Student: How does a binder grip an exposed strand edge, which offers backbone hydrogen bonds, together with a leucine-rich helix bordered by acidic residues? That is the site on the archaeal transcription factor Pcc1.

Target: MSSAPEAPKVRCTLRIEFPSNEEATRVHRAVELDNQGYVSTKVEGDAILAEIEASSLNSLLHTLDDLLSCTTLAEKIVTKKN

Starting minibinder: MNAEMKIKYKIILPDGKEKEIYIHVEGESKSFLLEFLKEAIKIIAKIYSDSIIEVYIKISDLEKEILEKIKRKYRKRLKNIVFKIE

This is the structural model for those sequences.
Amino acid sequence: MSSAPEAPKVRCTLRIEFPSNEEATRVHRAVELDNQGYVSTKVEGDAILAEIEASSLNSLLHTLDDLLSCTTLAEKIVTKKN
Amino acid sequence: MNAEMKIKYKIILPDGKEKEIYIHVEGESKSFLLEFLKEAIKIIAKIYSDSIIEVYIKISDLEKEILEKIKRKYRKRLKNIVFKIE
């Protein structure tokens, strides 16, 4: 397994907007467990910024699906507790 | 050779509130980016199935025919998706 680091030719950046910094922060804490190796997230203002680097389209899509599903679930939980 | 695409999803929630998701993807080819678009739309439509989703795409003129084929293919399958090309 000596494929060069240059093999990952897929990069994706997401900006997910929320009504407030408080909501973005609460959602970010709920989903940061997915931050491994090829995914990083941070809160910027009222948004979550995510960067994904992947070696394949399928890996990218799986990560995207997981991230969006988790943020949507977290968002419902935050809203429900209010 | 890198190619890139910028996509904005404007999601109109059932209560009328709006949410925006911006995606900037870079890949090796335009074929890759178009396949990403096709699959990402399915993901977004699944997750926000109770919402109206406007898809805004910034892509070169070279891709207009391909985008029209995608719009036609998904118009019947994804009723909550509206395509807007910038």
């Amino acid at each position: 397994m000596s494929s060069a680091p240059e093999a990952p030719k897929v990069r994706c950046t997401l900006r997910i907007e929320f009504p407030s910094n408080e909501e973005a922060t609460r959602v970010h804490r709920a989903v940061e467990l997915d931050n491994q190796g090829y995914v990083s997230t941070k809160v910027e203002g009222d948004a979550i910024l995510a960067e994904i680097e992947a070696s394949s389209l399928n890996s990218l899509l799986h990560t995207l699906d997981d991230l969006l599903s988790c943020t949507t679930l977290a968002e419902k939980i935050v809203t429900k507790k209010n | 050779m890198n190619a890139e695409m910028k996509i904005k999803y404007k999601i109109i929630l059932p209560d009328g509130k709006e949410k925006e998701i911006y995606i900037h993807v870079e890949g090796e080819s335009k074929s890759f980016l178009l396949e990403f678009l096709k699959e990402a739309i399915k993901i977004i439509a699944k997750i926000y199935s109770d919402s109206i989703i406007e898809v805004y795409i910034k892509i070169s003129d070279l891709e207009k025919e391909i985008l029209e084929k995608i719009k036609r293919k998904y118009r019947k399958r994804l009723k909550n998706i509206v395509f807007k090309i910038e």

Tutor: The binder pairs its second strand with target R11 to E17 and lays its first helix along target L57 to T72. All structures and binding effects here are computed, not measured.

Student: What do the binder mutations E20D, I21T and I47F do?

Tutor: They are predicted to be harmless, with no gain. D20 still puts negative charge beside target E17, and T21 still touches target I16. On the helix, F47 trades target T72 for D65. The starting design remains the current lead.

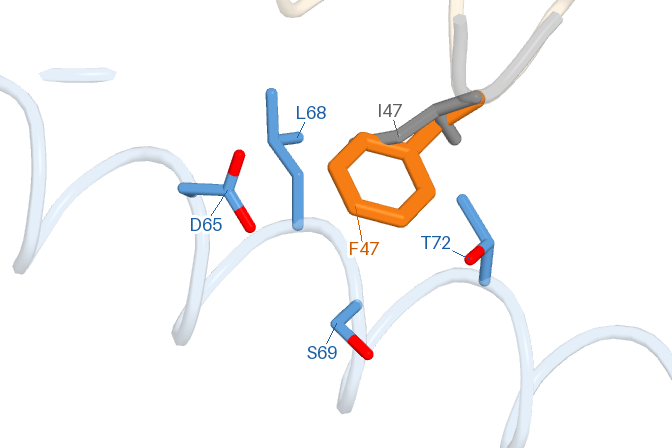
I47F near target D65, L68, S69 and T72, with the old side chain gray, the new one orange and target residues blue. Here and below, any dashes link polar atoms that lie close in one sampled model; some don't hold up in repeat predictions, and the text doesn't count them.

Student: And E28P, E39S and I43L?

Tutor: That variant is level by the score and is set aside. Loop residue P28 only grazes the target. On the helix, small S39 still reaches target L61, while L43 exchanges L61 for L64.

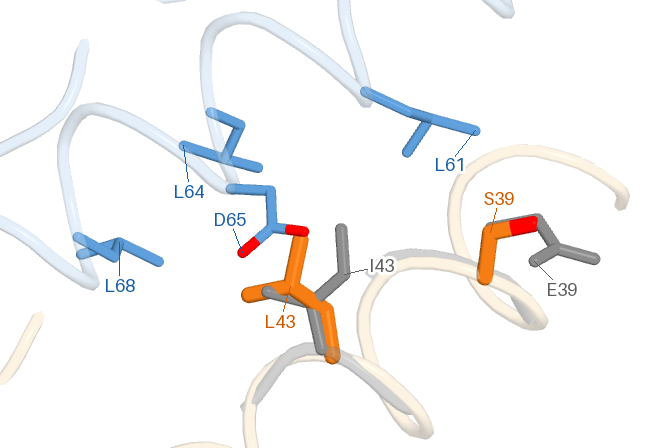
I43L and E39S near target L61, L64, D65 and L68.

Student: How about E20R, G27M and I44F?

Tutor: This is a better predicted binder and becomes the current lead. R20 replaces a like-charge pairing with a salt bridge to target E17. M27 adds a side chain against target V10 and L57, which binder F32 gives up, and F44 keeps the contact with target L68. Any of the three could contribute.

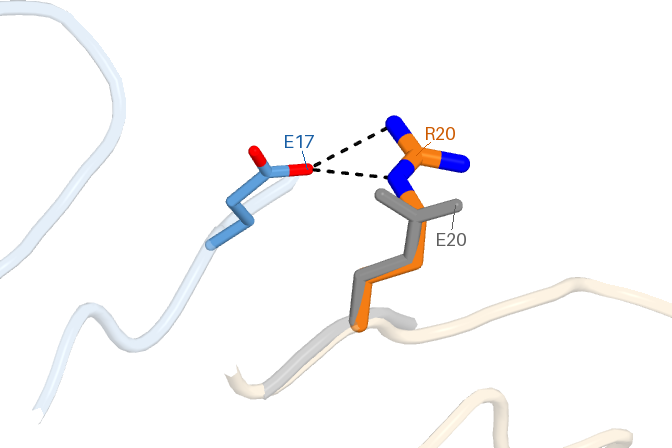
E20R beside target E17.

Student: What about K19A, Y22V and F44Y?

Tutor: Predicted binding is far worse. A19 loses both a hydrogen bond to the target E17 backbone and a salt bridge to E75. V22 keeps its backbone pairing but no longer lies across target R15 and E17, while Y44 still meets L68. The strand losses are plausible causes.

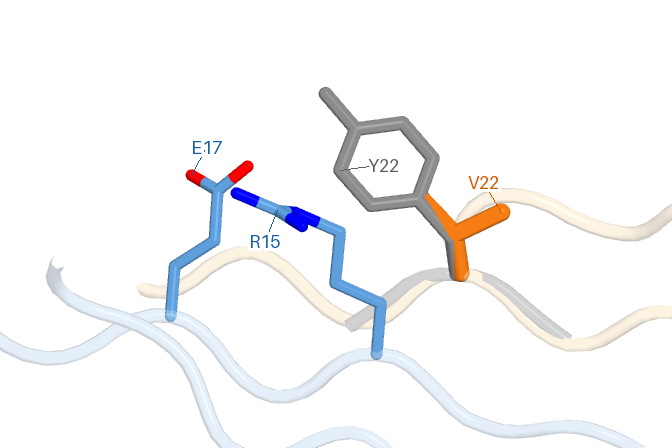
Y22V beside target R15 and E17.

Student: What follows from E26K, E63S and I66T?

Tutor: The score is essentially unchanged, so the current lead stays. Position 26 bonds to target R11 through its backbone, which may explain why charge reversal is tolerated. The others sit on the binder's second helix, without steady target contact.

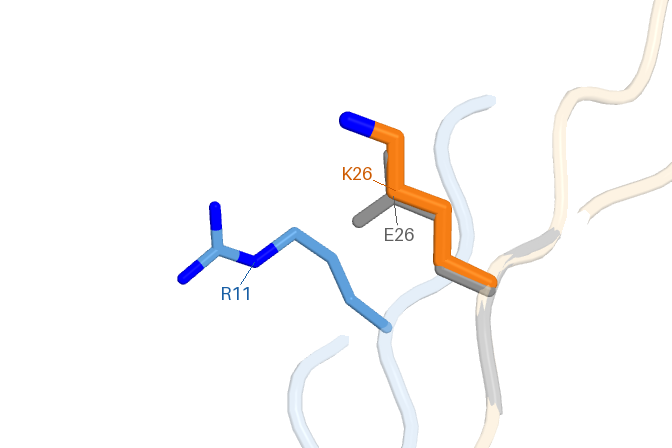
E26K beside target R11.

Student: And R20K, M27L, E28V and Y48F?

Tutor: Together they are predicted to be harmless, though not helpful. K20 loses the salt bridge to target E17, and F48 lacks the hydroxyl that bonded to T72. L27 lets go of target V10 and L57, but binder V28 and F32 now cover V10, perhaps compensating.

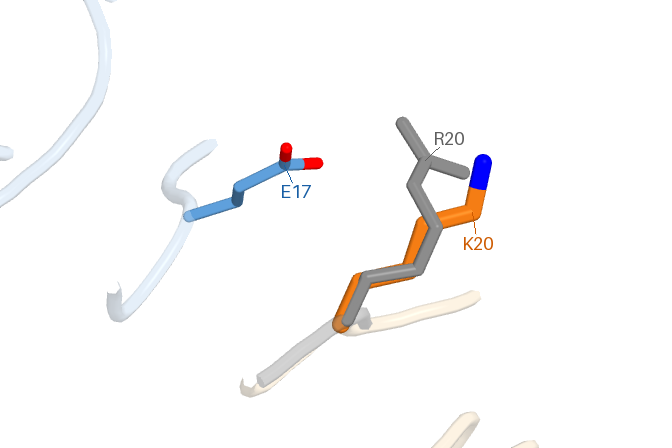
R20K beside target E17.

Student: What happens with R20L, M27F, F36S and A40S?

Tutor: The variant is predicted to bind about as well, and the current lead stands. L20 rests against target E17, while F27 and S40 merely brush the target. F36 touched target L57, L60, L61 and L64, yet S36 keeps only L57. The contacts don't explain why that costs so little.

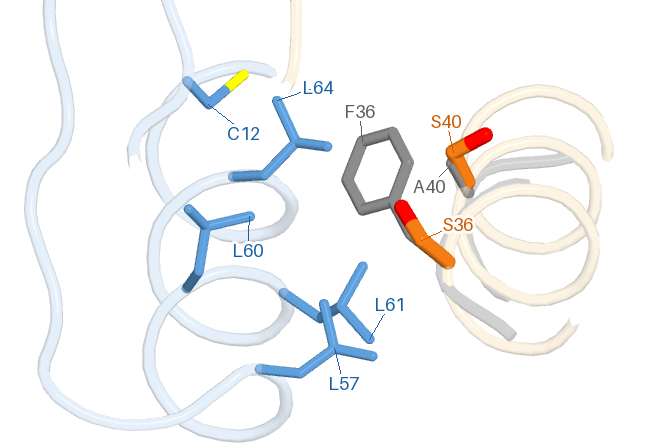
F36S and A40S near target C12, L57, L60, L61 and L64.

Student: How do K19Y, H24N, E28F and F36M fare?

Tutor: They make a poorer predicted binder. Y19 gains contacts with target F18, P19 and E23 but cannot form a salt bridge to E75. N24 keeps its pairing, F28 meets target K9, and M36 loses target L64. Since serine was tolerated at 36, the lost lysine is a reasonable suspect.

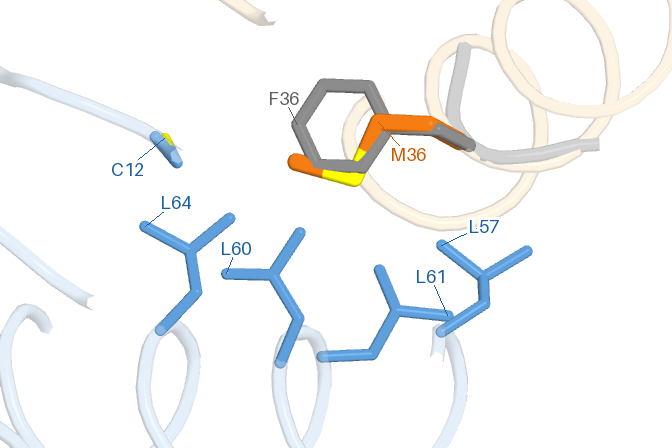
F36M near target C12, L57, L60, L61 and L64.

Student: And M1L, R20Y and E35D?

Tutor: The predicted effect is neutral, so nothing carries forward. L1 keeps touching target K9, and the shorter D35 scarcely reaches target L57. Y20 lies against target E17 without a salt bridge, again suggesting that this bridge is dispensable.

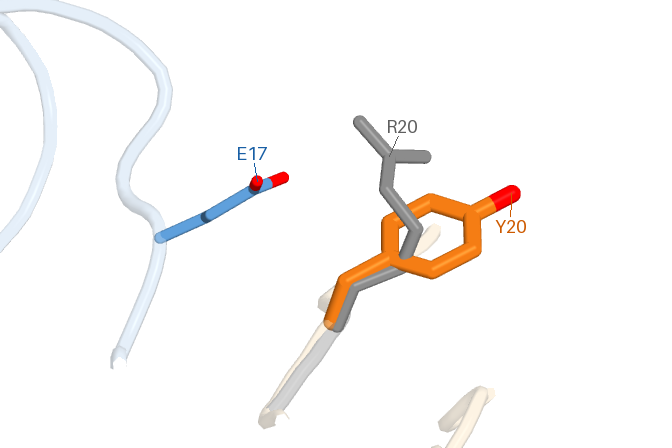
R20Y beside target E17.

Student: What about H24E, E26V, K42M and K46R?

Tutor: This variant is superior by the score and becomes the current lead. E24 and V26 retain backbone bonds to target T13 and R11, R46 retains the salt bridge to target D65, and M42 makes no steady contact. Valine generally suits strands, but the largely unchanged contacts leave the gain unexplained.

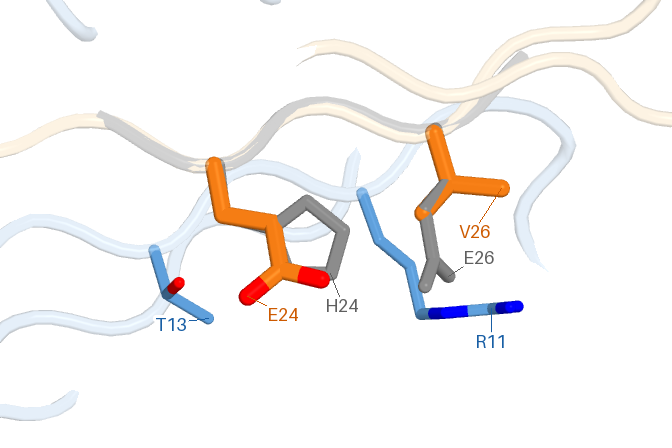
E26V and H24E beside target R11 and T13.

Student: What do I21K, V26Y, F36M and R46N bring?

Tutor: They are predicted to be very harmful. K21 leaves target I16 for a salt bridge with E75, and the strand pairing slips: Y26 bonds to target T13 instead of R11, and binder R20 loses its bonds to E17. M36 shifts toward target C12, while N46 loses D65. Putting charge at a hydrophobic contact may drive the slip, though no variant isolates it.

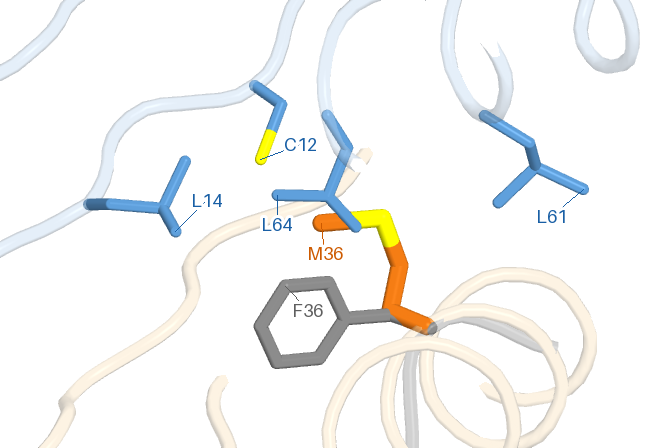
F36M near target C12, L14, L61 and L64, with the old binder laid onto the new pose.

Student: And Y22E, I43W, F44V and R46Y?

Tutor: That combination is predicted to bind worse. E22 gives up the ring's contact with target R15 and E17, V44 hardly reaches target L68, and Y46 loses the bridge to D65. W43 adds target L64 and L68, apparently without making up the difference.

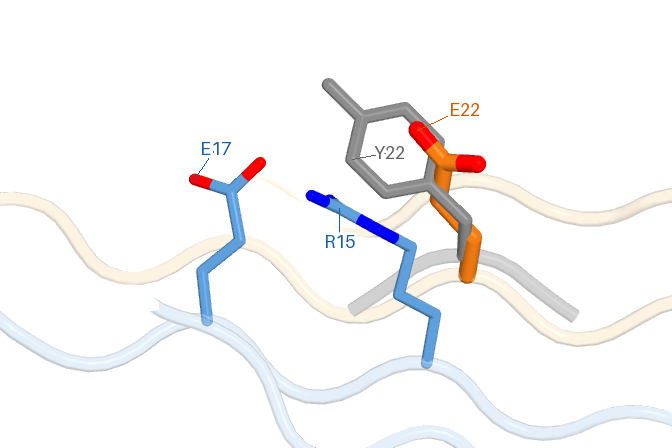
Y22E beside target R15 and E17.

Student: How about Y22K, E24S, E28R and I47R?

Tutor: The result is inferior by the score. R47 gains a salt bridge to target D65 but loses T72. S24 keeps its pairing, and R28 moves from target K9 to P8. K22, like valine and glutamate, keeps only the backbone bond, suggesting that the tyrosine ring matters.

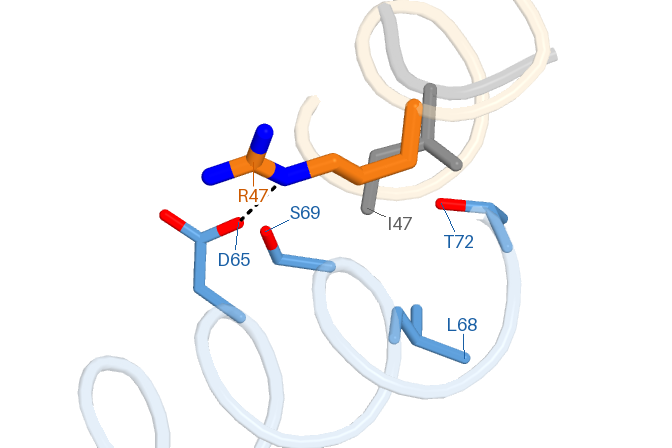
I47R near target D65, L68, S69 and T72.

Student: What comes of R20H, E28D, A40I and R46M?

Tutor: Predicted binding holds steady, as does the current lead. H20 and M46 forfeit salt bridges to target E17 and D65. Possibly offsetting this, D28 adds a backbone bond to target K9 and I40 reaches target L64.

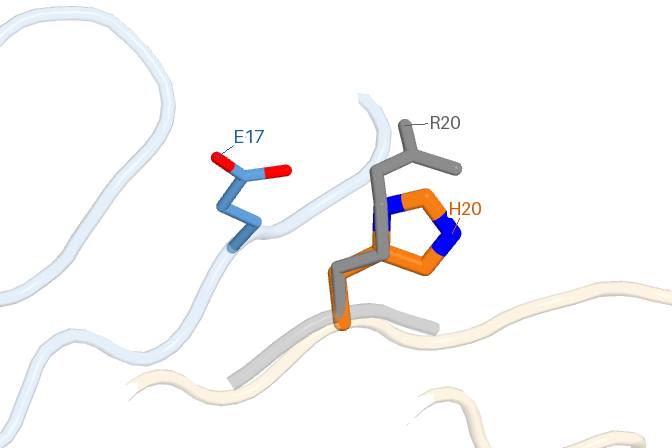
R20H beside target E17.

Student: And K19P, F32S, I43L and I47L?

Tutor: These are predicted to be harmful. Proline has neither a backbone NH nor a charge, and P19 loses the bonds to target E17 and E75. S32 loses a faint contact, L43 still touches target D65, and L47 keeps target L68 but drops S69 and T72. Positions 19 and 47 both look suspect.

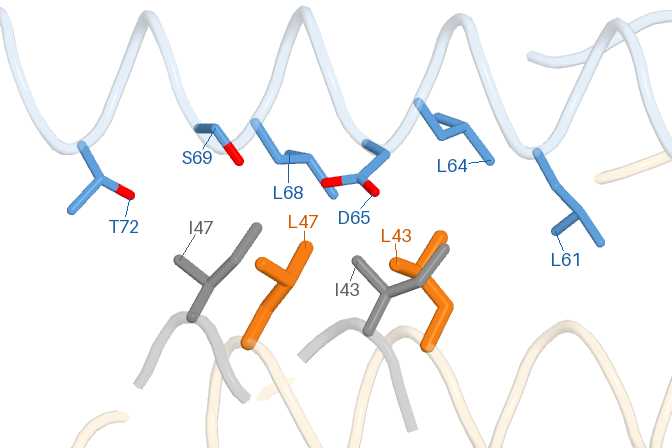
I47L and I43L near target L61, L64, D65, L68, S69 and T72.

Student: What about I23V, E39Y and Y56I?

Tutor: The variant ties by the score and is not kept. V23 and Y39 preserve contacts with target L14 and L61, and position 56, on the third strand, has no steady target contact.

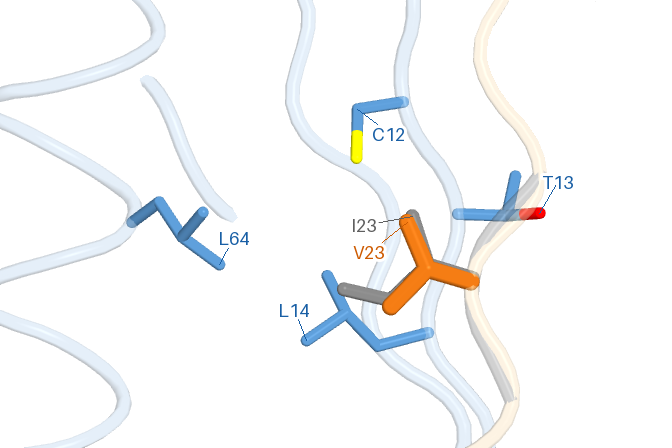
I23V near target C12, T13, L14 and L64.

Student: Which design is best overall?

Tutor: The current lead, carrying E20R, H24E, E26V, G27M, K42M, I44F and K46R. It is predicted to bind better than the start, with a confidently modelled interface.

Final design: MNAEMKIKYKIILPDGKEKRIYIEVVMESKSFLLEFLKEAIMIFARIYSDSIIEVYIKISDLEKEILEKIKRKYRKRLKNIVFKIE

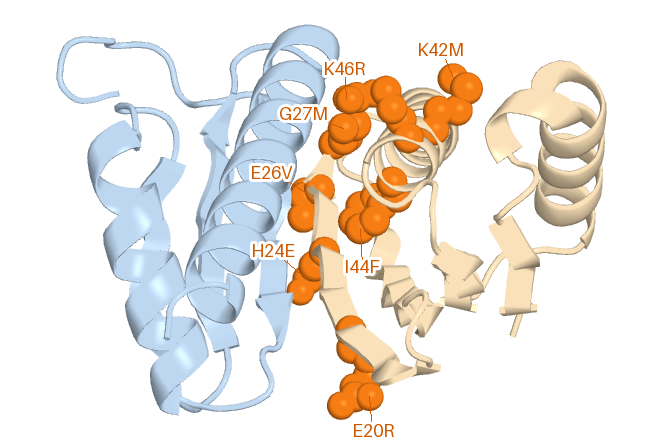
The final complex, with the target pale blue, the binder pale orange and side chains that differ from the start as orange spheres.

Student: So what does this target want?

Tutor: The predictions favor a strand paired in register through binder positions 20, 22, 24 and 26, with lysine at 19 for target E75, an uncharged residue at 21 for I16, and tyrosine at 22 across R15 and E17. Position 20 accepts varied side chains, though the best design avoids acid there.

Facing the target helix, the favored design has hydrophobic M27, F36, F44 and I47, plus R46 for target D65, although 27, 36 and 46 each tolerate some replacement. The changes to avoid are losing K19 or Y22, putting lysine at 21, and putting arginine or leucine at 47. Because mutations always come in groups, these preferences remain inferences.